A phenylalanine on a helix otherwise lined with alanines and glycine is the landmark of this site on the ribosomal processing cysteine protease Prp. The binder is a helical miniprotein of 93 residues. All structures and binding effects here are computed, not measured.

Target sequence: MIRAVFGRDRVTVMGHAGYAPKGQDIVCAAASALVFALIGSLRQEENLREVVIRPGYVTAAAKGPCRAELELVRCGLAQLAAQYPQCVEVEGNCR

Starting binder: MKSYKEIAKEFVKNAFDGDDQEKIFEVFEKLQNKFGKYWKEIMAIIESDFIKAAEEASKNGKKLSEEEMKKIAEKILKNMIEAFKKIEKASKS

This is the structural model for those sequences.
């Protein structure tokens, strides 16, 4: 299961979807695309304070305001969680 | 010098492999370095394609076969290559 924990200025995503074998996991692929798109956007806006990337674990934290960016990612992950409740769980909010 | 086709193939492969977050990040950095000022446009296309594919895959209430998932991955790759091609032409003008 992927767990995504949202805070006011950060998100931590950990675990694996376990939907399908390696090379076939669209749920993992979609979640990764969302998270790394956020990291790149924060970086390009010079708003990226911290990135931690480890096997099955990613954290991205912003320097300043990023509610719109985090909410976009949260909505995408929430849609995955609604479609794949056994594979994705979303916690917290961007307030 | 990697072509946009090679970058797209690398991205789709590592995204679906899903077990090497550092490798996926490395490929995203290649995209950002190549298409920096178009990053938001590129990532909007990528996110939309993956989310739509995940939604479509869940539609039947059944787990898709290996072959069905390969077709989805190929569709995503094709769309990404077309998107990269358009952006690369725009960035050279």
């Amino acid at each position: 299961m992927i767990r995504a924990v949202f805070g006011r200025d950060r998100v931590t995503v950990m675990g694996h979807a376990g939907y399908a074998p390696k090379g076939q996991d669209i749920v993992c692929a979609a979640a990764s695309a969302l998270v790394f798109a956020l990291i790149g956007s924060l970086r390009q806006e010079e708003n990226l304070r911290e990135v931690v990337i480890r096997p099955g674990y990613v954290t991205a934290a912003a320097k300043g305001p990023c509610r719109a960016e985090l909410e976009l990612v949260r909505c995408g992950l929430a849609q995955l969680a609604a479609q794949y409740p056994q594979c994705v769980e979303v916690e917290g909010n961007c307030r | 010098m990697k072509s946009y086709k090679e970058i797209a193939k690398e991205f789709v492969k590592n995204a679906f492999d899903g077990d090497d977050q550092e490798k996926i990040f490395e490929v995203f950095e290649k995209l950002q370095n190549k298409f920096g000022k178009y990053w938001k446009e590129i990532m909007a296309i990528i996110e939309s394609d993956f989310i739509k594919a995940a939604e479509e895959a869940s539609k039947n209430g059944k787990k898709l076969s290996e072959e069905e998932m390969k077709k989805i991955a190929e569709k995503i790759l094709k769309n990404m290559i077309e998107a990269f091609k358009k952006i690369e032409k725009a960035s050279k003008s």

Each trial mutates the parent sequence, meaning the best binder so far, and is compared with it.

## Trial 1: Ile51

With leucine in place of Ile51, predicted affinity increases. Isoleucine, on helix 3, only grazes target Leu34, Gly76 and Gln79, whereas leucine settles against Leu34, Gly76 and Leu80. Branching farther from the backbone probably suits this hydrophobic patch, and the mutation is kept.

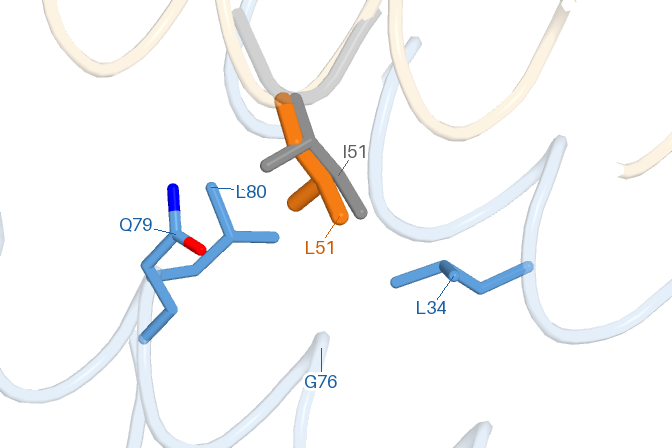
Leucine (orange) in place of Ile51 (gray), with target Leu34, Gly76, Gln79 and Leu80 (blue). Dashes in these pictures mark polar contacts in a single prediction; the discussion ignores those that don't recur across predictions.

## Trial 2: Gln32 and Leu64

Lysine in place of Gln32 and threonine in place of Leu64 make the modelled interaction far weaker. Gln32, on helix 2, hydrogen-bonds to target Arg43 and the Gly40 backbone, while loop residue Leu64 hardly reaches the target. Lysine may repel Arg43, but the variant has no reliable pose to check, and neither mutation is tested alone.

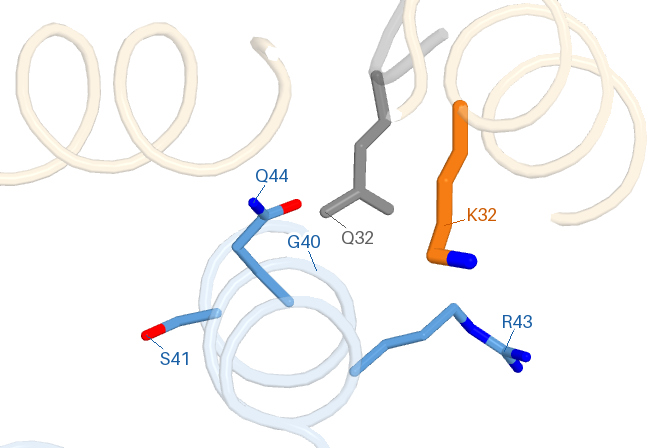
Lysine in place of Gln32, with target Gly40, Arg43 and Gln44.

## Trial 3: Glu47 and Leu51

Methionine in place of Glu47, together with phenylalanine in place of Leu51, is predicted to diminish binding. On helix 3, methionine trades target Ala37 for Ala33, while phenylalanine keeps leucine's partners and adds Ala30. Binder Glu55 loses target Gln83, so extra bulk may shift the helix, though either mutation could be responsible.

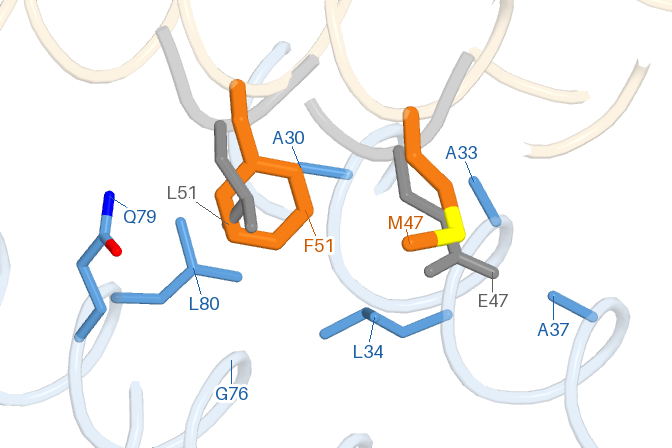
Methionine in place of Glu47 and phenylalanine in place of Leu51, with target Ala33, Leu34 and Leu80.

## Trial 4: Met43

Leucine in place of Met43 decreases predicted affinity. This helix 3 position keeps target Ala37 and adds Ser41, but binder Glu47 loses Ala37. Despite contacts gained elsewhere, a branched side chain may fit this shallow surface less comfortably than flexible methionine.

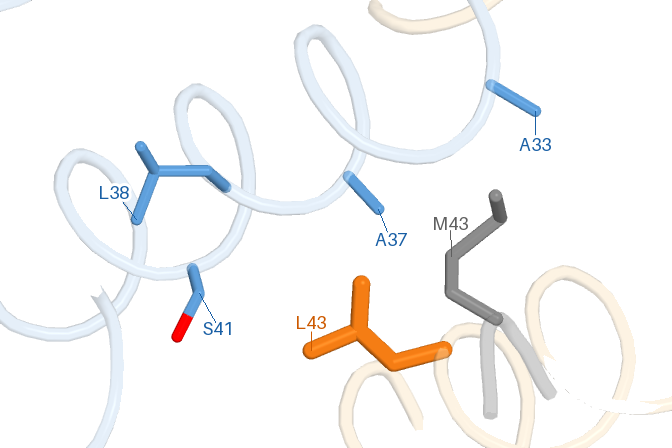
Leucine in place of Met43, with target Ala37 and Ser41.

## Trial 5: Trp39 and Lys52

Phenylalanine in place of Trp39 and asparagine in place of Lys52, both on helix 3, leave predicted affinity about the same. The smaller ring still covers target Ala37 and Gly40, and position 52 has no lasting contact either way. Binder Gly36 loses its hydrogen bond to target Gln44 without evident net cost.

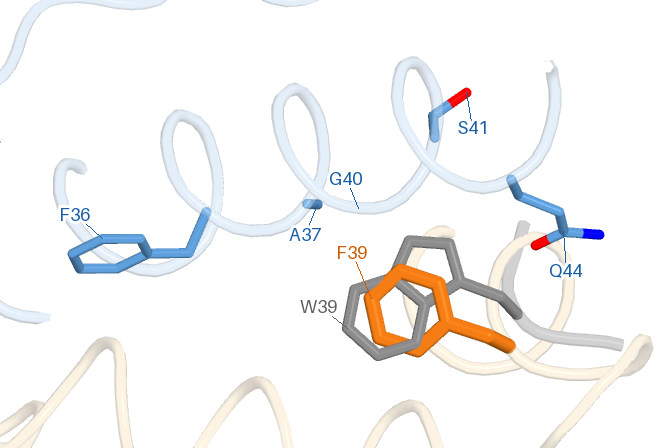
Phenylalanine in place of Trp39, with target Ala37, Gly40 and Gln44.

## Trial 6: Trp39

With tyrosine in place of Trp39, the modelled interaction holds steady. Tyrosine stays on target Gly40 and exchanges Ala37 packing for a hydrogen bond to the Phe36 backbone. Several aromatics apparently serve over this glycine, and the parent sequence retains tryptophan.

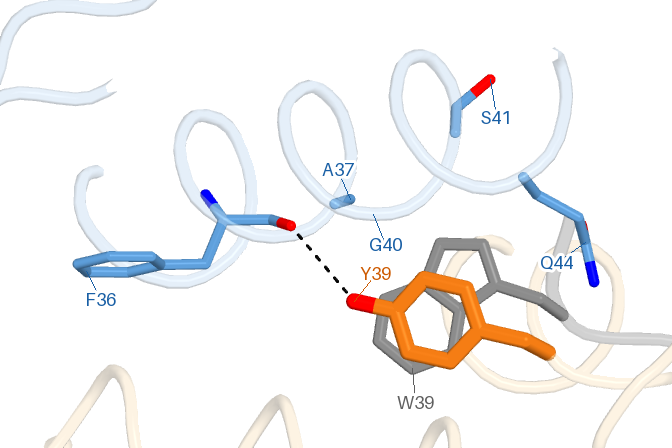
Tyrosine in place of Trp39, with target Phe36, Ala37 and Gly40.

## Trial 7: Phe25 and Lys40

Isoleucine in place of Phe25 plus arginine in place of Lys40 weakens the modelled interaction. Phe25, on helix 2, spans target Phe36, Ile39 and Ile53; isoleucine reaches only Ile53. On helix 3, arginine preserves the salt bridge to target Glu45 and adds one to Glu69. Lost hydrophobic coverage is the likelier cause, though the two effects cannot be separated.

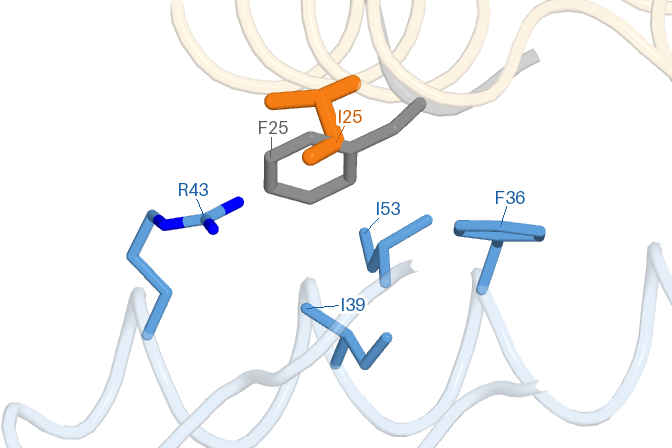
Isoleucine in place of Phe25, with target Phe36, Ile39 and Ile53.

## Trial 8: Phe28 and Glu55

Histidine in place of Phe28 and glutamine in place of Glu55 are predicted to boost binding. On helix 2, histidine keeps target Phe36 but gives up Ala33. On helix 3, glutamine sheds a charge and still touches target Gln83. These contacts do not explain the gain. Both mutations join the parent sequence.

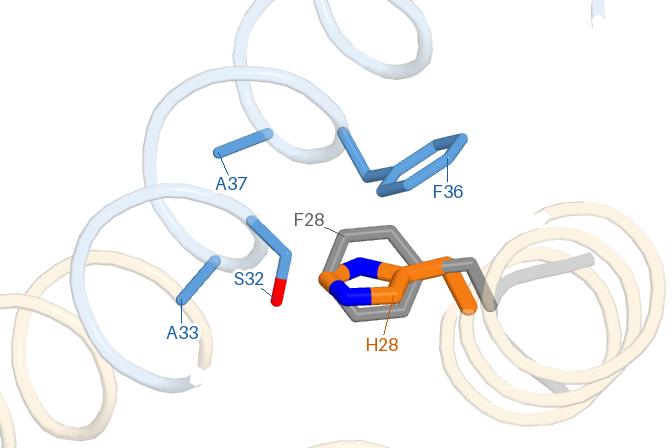
Histidine in place of Phe28, with target Ala33 and Phe36.

## Trial 9: Gln55

Threonine in place of Gln55 makes little difference to predicted affinity and is not kept. It stays against target Gln83 and adds hydrogen bonds to Gln79 and Gln83, while binder Ala15 loses target Ala29. The new bonds may merely replace bonds to water.

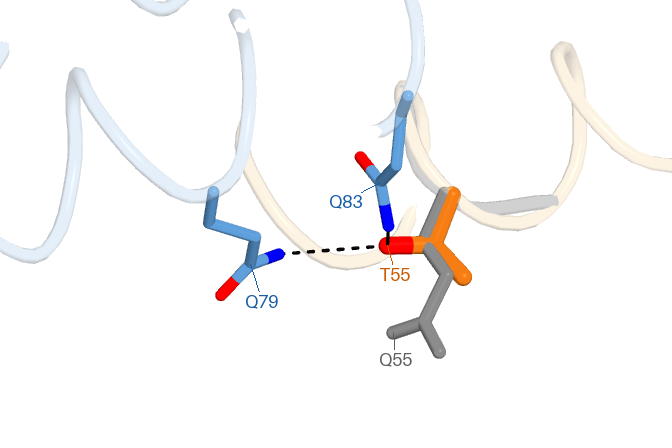
Threonine in place of Gln55, with target Gln79 and Gln83.

## Trial 10: Ala15 and Phe50

With serine in place of Ala15 and lysine in place of Phe50, predicted affinity decreases sharply. In the parent sequence, Ala15 on helix 1 meets target Ala29, and Phe50 on helix 3 covers target Ile26, Ala29, Ala30 and Ala33. The variant cannot be placed with confidence. Burying a charge on this nonpolar patch is probably costly, though serine may contribute.

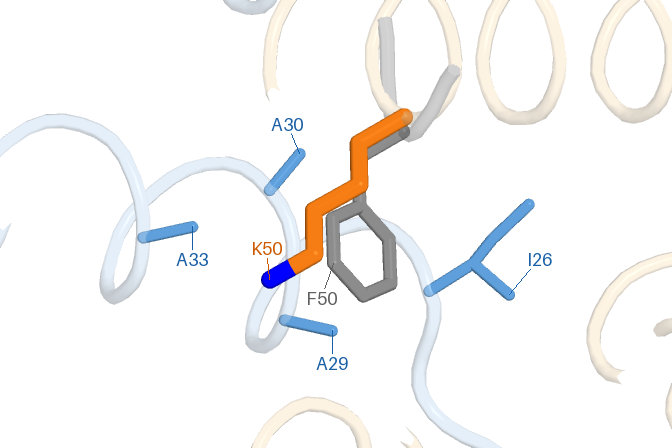
Lysine in place of Phe50, with target Ile26, Ala29, Ala30 and Ala33.

## Trial 11: Glu29

Serine in place of Glu29 leaves the modelled interaction about as strong, and glutamate stays. The salt bridge from helix 2 to target Arg43 becomes a hydrogen bond, suggesting that a neutral polar partner suffices.

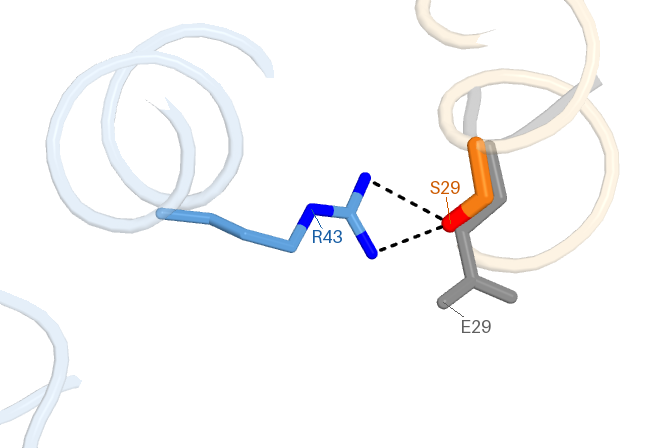
Serine in place of Glu29, with target Arg43.

## Trial 12: Ala15

Isoleucine in place of Ala15 is predicted to diminish binding. It reaches target Ala33 as well as Ala29, but neighbouring binder Phe16 loses its packing against target Gly23, Gln24 and Asp25. The larger side chain probably props helix 1 away from that loop.

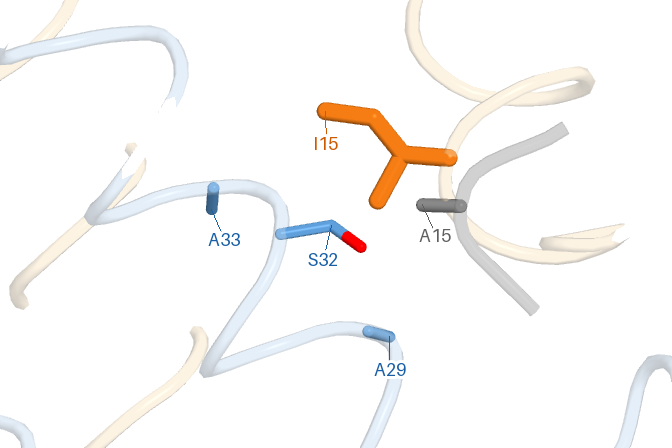
Isoleucine in place of Ala15, with target Ala29 and Ala33.

## Trial 13: Leu51 and Ser58

Given glutamine in place of Leu51 and isoleucine in place of Ser58, the modelled interaction gets much weaker. Glutamine only skims target Leu34 and Leu80, where leucine sits snugly. In the binder's loop, isoleucine adds contact with target Gln83, but the backbone hydrogen bond to Tyr84 disappears. Polarity on the leucine patch is a plausible cause, though both mutations may matter.

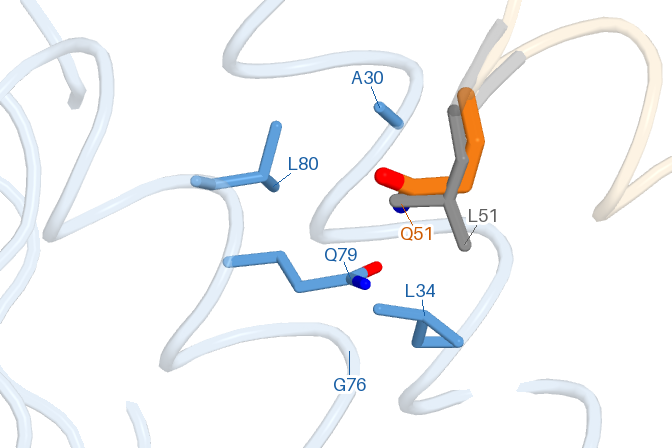
Glutamine in place of Leu51, with target Leu34, Gly76 and Leu80.

## Trial 14: Phe16

Leucine in place of Phe16 increases predicted affinity and is carried forward. Packing from this helix 1 position narrows to target Gly23 and Ile26, but backbone hydrogen bonding extends from Gly23 to Gln24 and Asp25 too. Binder Asp17 and Gly18 also gain hydrogen bonds, to target Gly23 and His16 respectively. Removing the ring seems to let the backbones draw together.

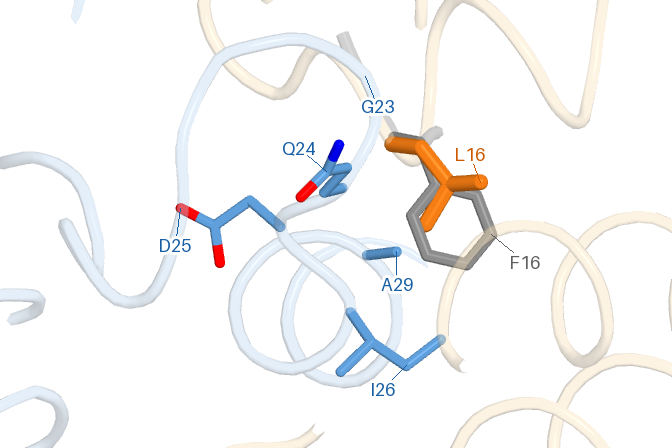
Leucine in place of Phe16, with target Gly23, Gln24, Asp25 and Ile26.

## Trial 15: Ala15

With leucine in place of Ala15, the modelled interaction gets weaker. Like isoleucine, it adds target Ala33 to Ala29 at its neighbours' expense: binder Leu16 loses its bonds to target Gln24 and Asp25, and binder Asp17 its bond to Gly23. Both results suggest that this position needs to stay small.

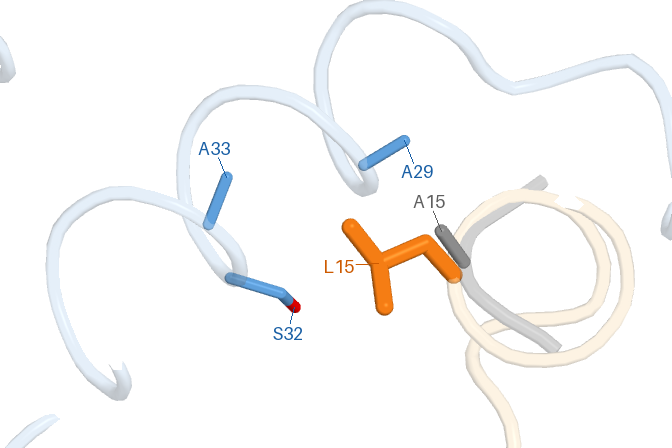
Leucine in place of Ala15, with target Ala29 and Ala33.

## Trial 16: Glu22 and Ala54

Aspartate in place of Glu22 and tyrosine in place of Ala54 are predicted to diminish binding greatly. Glu22, on helix 2, merely brushes target Ile53. Ala54, on helix 3, rests on target Ile26 and bonds through its backbone to Tyr84. Tyrosine may not fit there, but with two mutations and no dependable pose, that remains a guess.

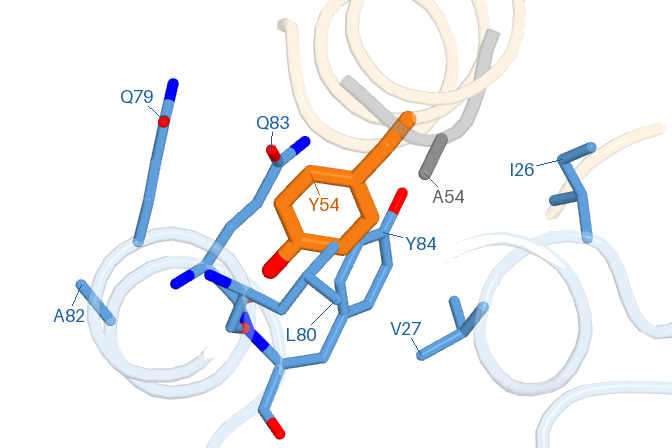
Tyrosine in place of Ala54, overlaid on the parent sequence's pose, with target Ile26, Gln83 and Tyr84.

## The resulting design

The best design has leucine in place of both Phe16 and Ile51, histidine in place of Phe28, and glutamine in place of Glu55. Its interface is confidently modelled, and its predicted binding is far stronger than the starting binder's.

Final binder: MKSYKEIAKEFVKNALDGDDQEKIFEVHEKLQNKFGKYWKEIMAIIESDFLKAAQEASKNGKKLSEEEMKKIAEKILKNMIEAFKKIEKASKS

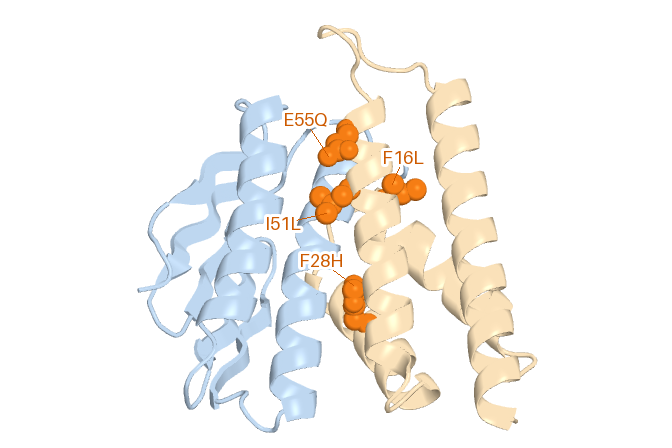
The final complex, with the target pale blue, the binder pale orange and mutated side chains as orange spheres.

## What this target wants

The predictions favor hydrophobic side chains sized to the surface: binder Leu51 on target Leu34 and Leu80, flexible Met43 over target Ala37, and small Ala15 beside Leu16, whose backbone bonds to the target's Gly23–Asp25 loop. Paired mutations more tentatively support Phe25 against target Phe36, Phe50 over the target's alanines, neutral Gln32 by target Arg43, a small residue at 54, and His28 together with Gln55.

Binder position 39 accepts different aromatics, while 29 and 55 tolerate small polar residues. The predictions disfavor bulk at 15 and leucine at 43, and probably also lysine at 32 or 50, glutamine or phenylalanine at 51, and a large ring at 54.